# Editing a nanobody against a four helix bundle protein

The target was a four helix bundle protein from a Deltaproteobacteria bacterium.

Target sequence: MIKGFIAYDLALELHHKAEALELKHHVKDQLTRATLSVALNLAEGSGKPSHPEKRRFYAIAFGSIREVQAIFQLMRIQDKKLIDKADHVAACLYRLVYKPAA

Starting nanobody, numbered sequentially along the chain: QVQLVETGGGLVQAGGSLRLSCAASGNISNILAMGWFRQAPGKQRELVAAITRLRITKYADSVKGRFTISRDNTKGSVYLQMNSLKPEDTAVYYCAAQTESDYDDEFVYWGRGTQVTVSS

A model of the two together, with the target as the first chain:
């Protein structure tokens, strides 16, 4: 099994959905910077040769997904599918950061 | 629930080609990734190729350049084009799927498998 195989797909889908939200300009900018950070750090981590190197980037991505989730709470986002997608990305990132590779 | 049915297996001479198909039914809109695994007698099941909804692919090193995975998201189908087949490709090939409800990063749904036999 390849850990995180779908994580990048989910992060990219999350980013595109974030770009489509109707939010005040400054909130949308901060949200989309965070969703972009999730995707880009997943991609960079996937390209590293060792688990410790990968983990550094996955940890940055994990911090960014927590920021996304916080913004959703602050803005009282009601879209269950969007919230669940962020939760799924967070679960993938948690495993990439805190669980040994299988 | 998702059900997977493989077709296209069979007997082929070394150097030949086969195309495997896997049809998904049920809740196919939730499928995030589909893939092909194989298991030869006495060996562990191994990933052959996988593809995400956005068509990001992964291949086993042993099949790179010879096998191509593709996907029809509308039909929920995945295909494996196998070229330049070798006797060591002989195995039961299983279709597998990973869905949005499977947060554990695992392929949870599996087909019954189709036998591929490559004679020398």
């Amino acid at each position: 099994m390849i850990k995180g195989f779908i994580a990048y797909d989910l992060a990219l889908e999350l980013h595109h959905k974030a770009e489509a939200l109707e939010l005040k300009h400054h909130v949308k900018d901060q949200l989309t910077r965070a969703t972009l950070s999730v995707a880009l750090n997943l991609a960079e981590g996937s390209g590293k040769p060792s688990h410790p190197e990968k983990r550094r980037f996955y940890a940055i991505a994990f911090g960014s997904i927590r920021e996304v989730q916080a913004i959703f709470q602050l803005m009282r986002i009601q879209d269950k599918k969007l919230i669940d997608k962020a939760d799924h990305v967070a679960a993938c990132l948690y495993r990439l950061v805190y669980k040994p590779a299988a | 629930q998702v059900q997977l049915v493989e077709t296209g297996g069979g007997l082929v001479q070394a150097g030949g080609s086969l195309r495997l198909s896997c049809a998904a039914s049920g809740n196919i809109s939730n499928i995030l990734a589909m893939g092909w695994f194989r298991q030869a007698p006495g060996k562990q099941r191994e990933l052959v190729a996988a593809i995400t909804r956005l068509r990001i692919t992964k291949y086993a090193d042993s099949v790179k350049g010879r096998f191509t995975i593709s996907r029809d998201n509308t039909k929920g189908s995945v295909y494996l084009q196998m070229n330049s087949l070798k006797p060591e490709d002989t195995a039961v090939y299983y279709c597998a799927a990973q869905t949005e409800s499977d947060y554990d990063d695992e392929f949870v749904y599996w087909g019954r498998g189709t036998q591929v036999t490559v004679s020398s």

All structures and effects of edits described here were computed, not measured.

## Design 1: D105L

Introducing D105L into the binder raised its predicted affinity. In CDR3, D105 had touched target K3, hydrogen-bonded to the backbone of G4 and formed a salt bridge with R95. Leucine gave up both polar bonds and packed against target K3, I6, A7 and C92. This largely nonpolar patch probably suited a hydrocarbon side chain better than a carboxylate, which is costly to strip of water. Despite the loss of two hydrogen bonds elsewhere, the design became the running best.

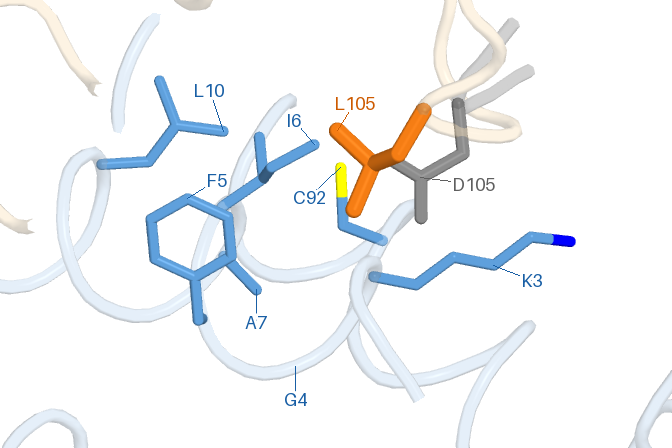
D105L near target K3, I6, A7 and C92, with the old side chain gray, the new one orange and target residues blue. Here and below, any dashes link polar atoms that lie close in one sampled model; the text goes by what most predictions agree on, which may be fewer bonds.

## Design 2: T52L and L54V

Next came T52L with L54V, which badly hurt predicted binding. In CDR2, T52 had packed on target F5 and D9 and hydrogen-bonded to D9, while L54 lay against D9, L12 and E13. The variant had no reliable pose. Leucine cannot replace threonine's hydroxyl, and valine has less reach than leucine, so either edit could have been responsible. Design 1 stayed ahead.

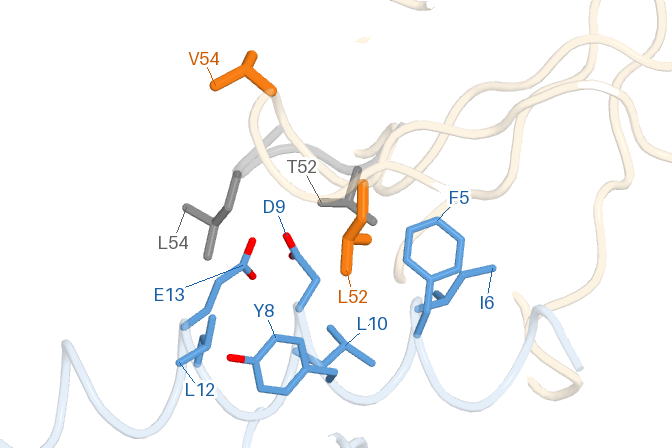
T52L and L54V laid onto the earlier pose, near target F5, D9, L12 and E13.

## Design 3: I51L

In the calculations, I51L appeared to compromise binding severely, leaving no dependable placement on the target. Binder I51 had only grazed target F5, so its contacts did not explain the loss. It may instead have supported the shape of CDR2. The edit was dropped.

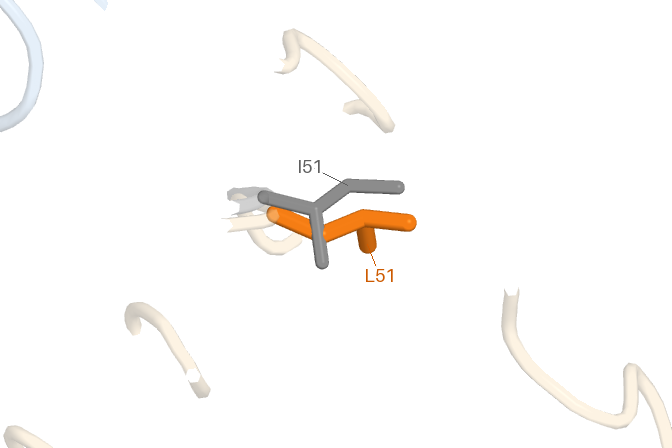
I51L, with no target residue close enough to be drawn.

## Design 4: T52R and L54H

Introducing T52R and L54H sharply lowered predicted affinity, and the complex could not be modelled with confidence. Arginine might seem a natural partner for target D9, but it is much longer than the threonine that had fitted against D9 and F5. Histidine also put a polar ring where leucine had covered target L12. Crowding and poorer packing were both plausible, and neither edit was kept.

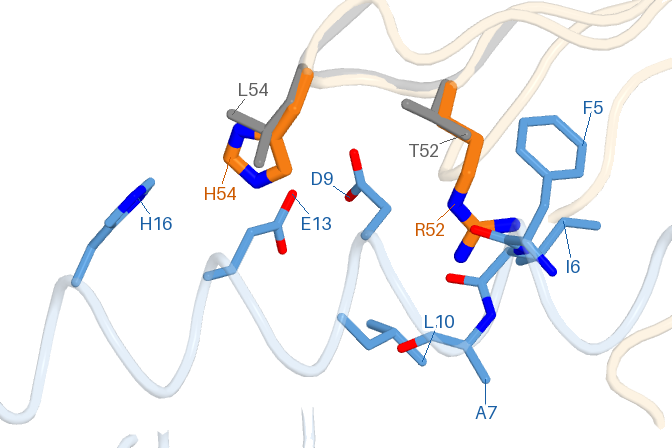
T52R and L54H laid onto the earlier pose, near target F5, D9, E13 and H16.

## Design 5: I56Y and L105P

The next pair, I56Y and L105P, did great harm to modelled binding and gave no trustworthy pose. Binder I56 in CDR2 had packed on target F5, Y8 and D9, where tyrosine may have been too bulky. Proline would restrict the CDR3 backbone and offer less side chain to target I6, A7 and C92. The two effects could not be separated, and design 1 remained the running best.

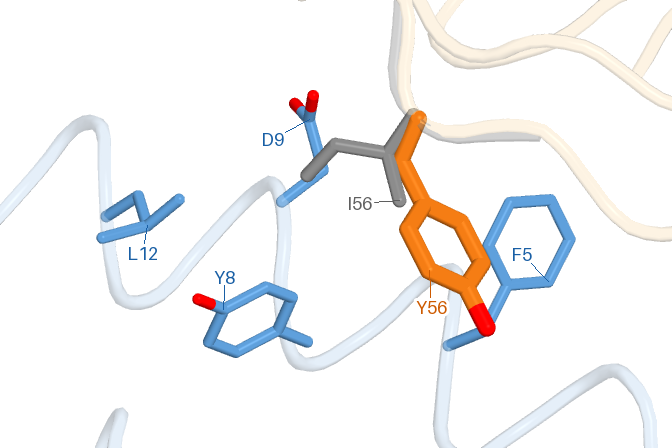
I56Y laid onto the earlier pose, beside target F5, Y8, D9 and L12.

## Design 6: L32K and K58D

As modelled, L32K with K58D appeared to weaken binding drastically. Binder L32 in CDR1 had rested on target I6, D9 and L10, and K58 in CDR2 on I2 and F5. No convincing pose remained. Both edits brought charge close to hydrophobic surface, and aspartate lacks the long carbon chain that lets lysine pack there. Both were discarded.

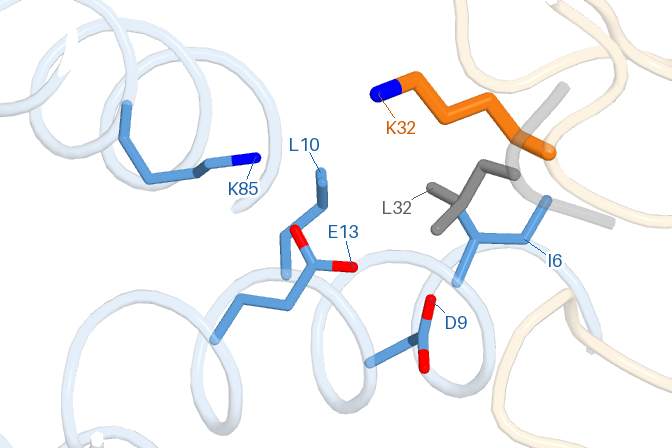
L32K near target I6, D9, L10 and E13.

## Design 7: I56L and Q98T

Introducing I56L and Q98T raised predicted affinity. Binder L56 met the same target residues as isoleucine had, F5, Y8 and D9, with its branch one carbon farther out. In CDR3, Q98 had only brushed target I6, whereas T98 packed against it, perhaps through its methyl group. Binder D104 also gained a backbone hydrogen bond with target K3, while L32 lost touch with D9. A closer fit at either edited site could have explained the gain. Both edits went forward in the new running best.

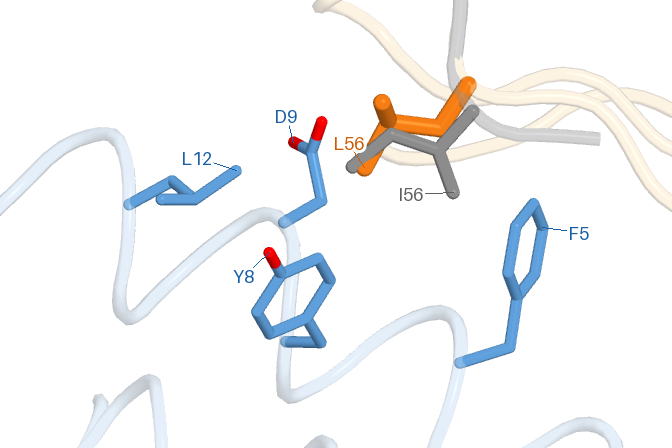
I56L against target F5, Y8 and D9.

## Design 8: L56Q

Then came L56Q, which hurt predicted binding a great deal. Leucine had spanned target F5, Y8 and D9, but glutamine held only F5, and binder T98 lost its packing on target I6. Since the two side chains are similar in size, this single edit suggested that the aromatic patch needed a nonpolar partner. L56 was retained.

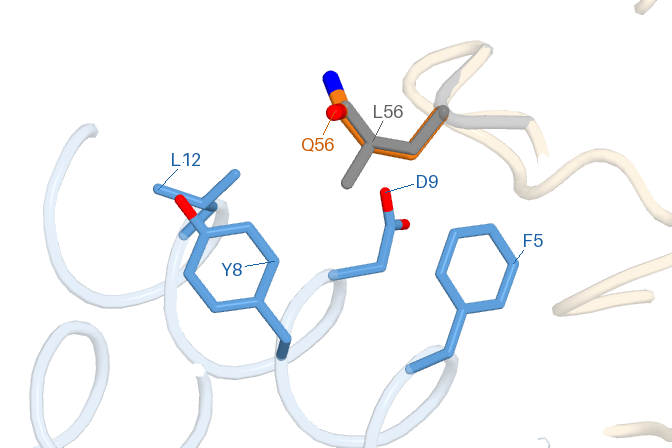
L56Q beside target F5, Y8 and D9.

## Design 9: L32V and L56R

By prediction, L32V with L56R appeared to compromise binding heavily, and the binder found no credible pose. Valine shortened the side chain that had reached target I6 and L10. Arginine placed a charge at the F5 and Y8 patch, where polar glutamine had already fared poorly. That made L56R a reasonable suspect, though L32V was never tested alone. Design 7 stayed the running best.

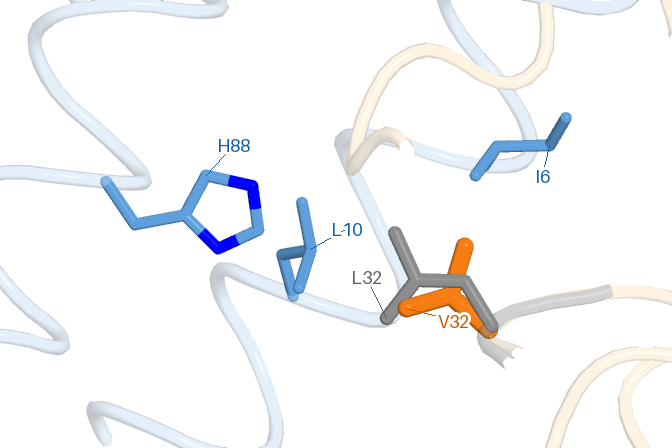
L32V laid onto the earlier pose, near target I6, L10 and H88.

## Design 10: L54A

Introducing L54A into the binder greatly lowered its predicted affinity. Alanine preserved the backbone hydrogen bond with target D9 but lost all of leucine's packing on D9, L12 and E13. The side chain's coverage of this helix therefore seemed essential, including the carbon portions of the two acidic residues. L54 was retained.

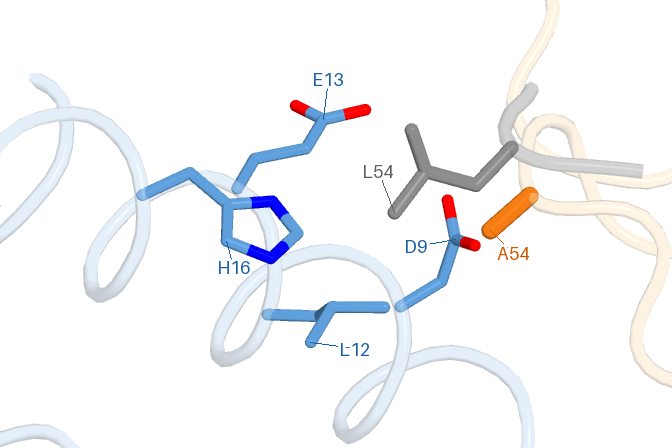
L54A near target D9, L12 and E13.

## Design 11: R53G and K58R

The following edits, R53G and K58R, strongly hurt computed binding. In CDR2, R53 had formed a salt bridge with target E13, despite lying near the like charge of K85. Glycine lost that bridge and made only a glancing contact with D9. Binder R58 packed on target F5 as lysine had, but L32 and T98 both came away from target I6. The missing bridge and a looser loop were likely causes, although K58R could not be cleared. Neither edit was kept.

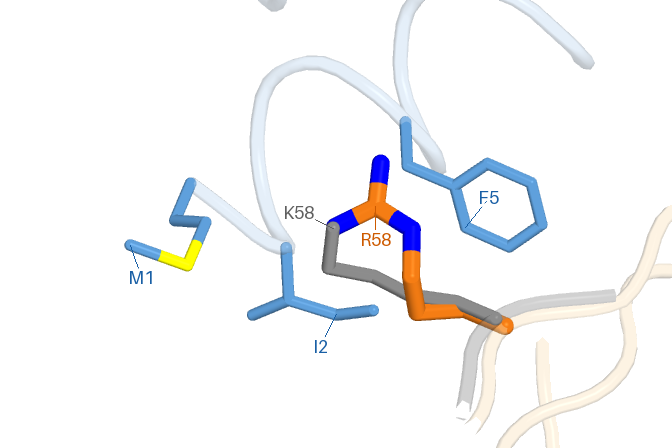
K58R near target M1, I2 and F5.

## Design 12: L105I

In the model, L105I appeared to compromise binding. Isoleucine touched the same target residues, K3, I6, A7 and C92, but other CDR3 contacts slipped. Binder T98 left target I6, E106 left K3, and E100 lost its backbone hydrogen bond with H88. Branching next to the backbone may have shifted the loop, suggesting that shape mattered here as well as hydrophobicity. Leucine stayed.

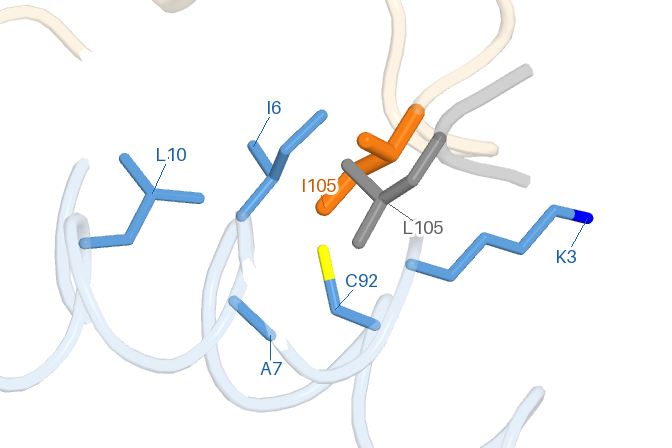
L105I against target K3, I6, A7 and C92.

## Design 13: T52I and L56E

Introducing T52I and L56E lowered predicted affinity steeply and left the pose uncertain. Isoleucine kept threonine's branching but removed the hydroxyl available to target D9. Glutamate replaced leucine's packing surface with a negative charge beside that same aspartate. Either change could have disrupted the CDR2 contact, and design 7 remained ahead.

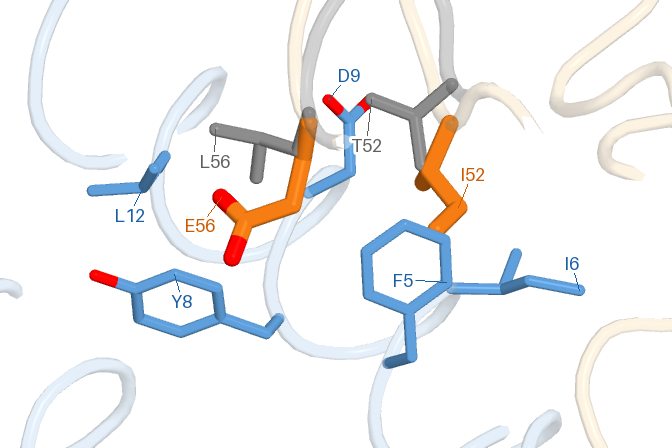
T52I and L56E laid onto the earlier pose, near target F5, Y8 and D9.

## Design 14: E100S

Next was E100S in CDR3, which hurt modelled binding. Glutamate had both packed on target H88 and made a backbone hydrogen bond with it. Serine kept the bond but lost the packing, probably because it was too short. Removing a negative charge from this part of the target, near K85, may also have contributed. E100 was retained.

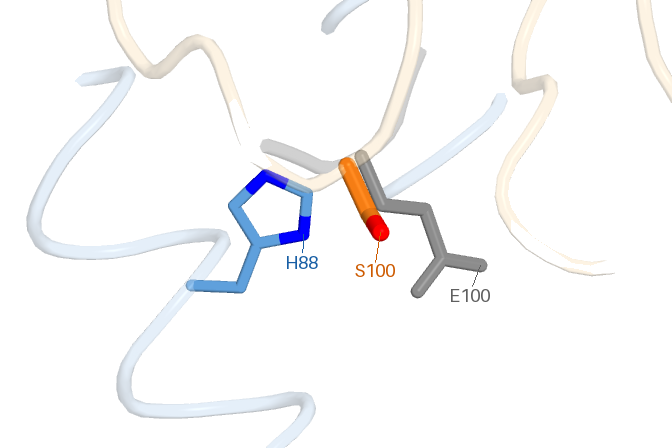
E100S beside target H88.

## Design 15: L54S and L56V

According to the prediction, L54S with L56V appeared to compromise binding severely. Binder S54 kept the backbone hydrogen bond with target D9 and added another bond to it, but no longer packed on D9, L12 or E13. V56 reached target F5 while losing Y8 and D9. The extra hydrogen bond evidently could not repay two shortened side chains, and the pair was dropped.

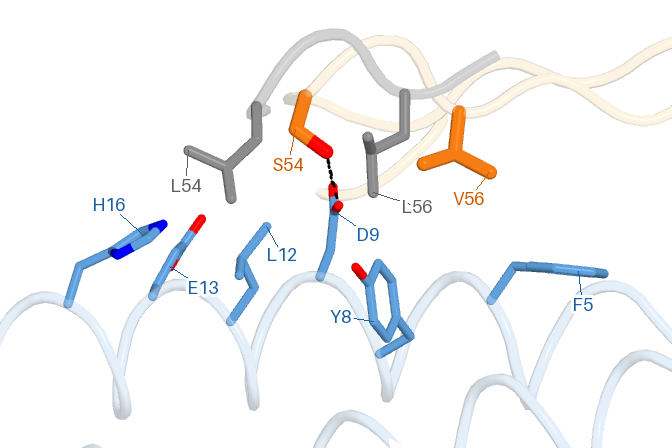
L54S and L56V near target F5, Y8, D9, L12 and E13.

## Design 16: T99D and Y103V

Introducing T99D and Y103V into CDR3 raised predicted affinity. Position 99 had no persistent target contact before or after. Y103 had packed on target H88, A91 and R95, and the smaller valine traded H88 for C92. Binder E100 gained packing on target L10 and a salt bridge with K85, while the T98 contact with I6, the D104 packing on R95 and the L105 contact with K3 were lost. The loop seemed to have settled differently, though neither edit could be credited alone. Both were kept.

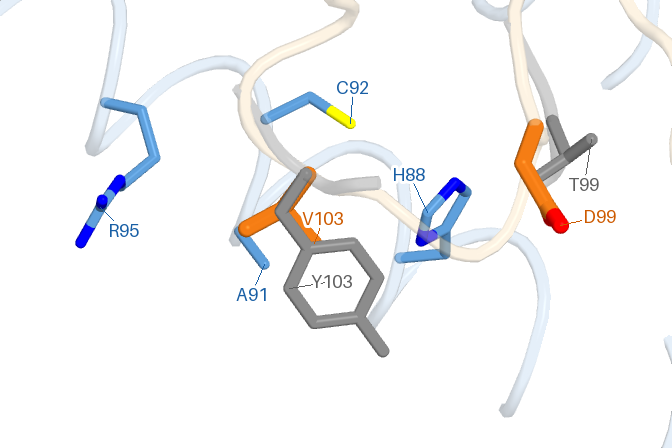
T99D and Y103V, with target H88, A91, C92 and R95.

## The final design

Design 16 was the overall best, carrying I56L, Q98T, T99D, Y103V and D105L. Its predicted binding was far better than the starting nanobody's, and its interface was modelled with confidence.

Final sequence: QVQLVETGGGLVQAGGSLRLSCAASGNISNILAMGWFRQAPGKQRELVAAITRLRLTKYADSVKGRFTISRDNTKGSVYLQMNSLKPEDTAVYYCAATDESDVDLEFVYWGRGTQVTVSS

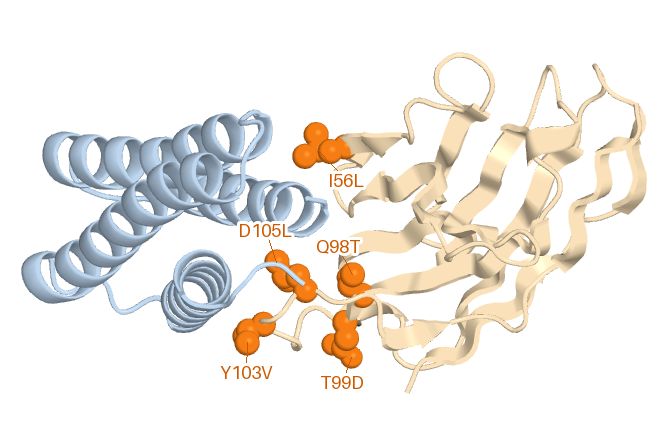
The final complex, with the target pale blue, the binder pale orange and side chains that differ from the start as orange spheres.

## What this target wants from a binder

The predictions favored nonpolar coverage of the target's first helix, with the clearest evidence at three binder leucines. L54 covered target D9, L12 and E13, L56 covered F5, Y8 and D9, and L105 covered I6, A7 and C92. Binder L32 added packing on target I6 and L10, K58 on I2 and F5, and V103 on A91, C92 and R95.

Polar partners completed the modelled interface: binder T52 with target D9, R53 with E13, E100 with K85 and H88, D104 with R95, and E106 with K3. A small hydroxyl side chain at 52 and a long positive one at 53 looked preferable, though both positions were only changed in paired edits. At 100, glutamate did better than serine.

The predictions argued against shortening 54, putting polar or charged groups at 56, and using aspartate at 105. Even swaps between leucine and isoleucine called for care: the predictions favored leucine at 105 and isoleucine at 51, which hardly met the target.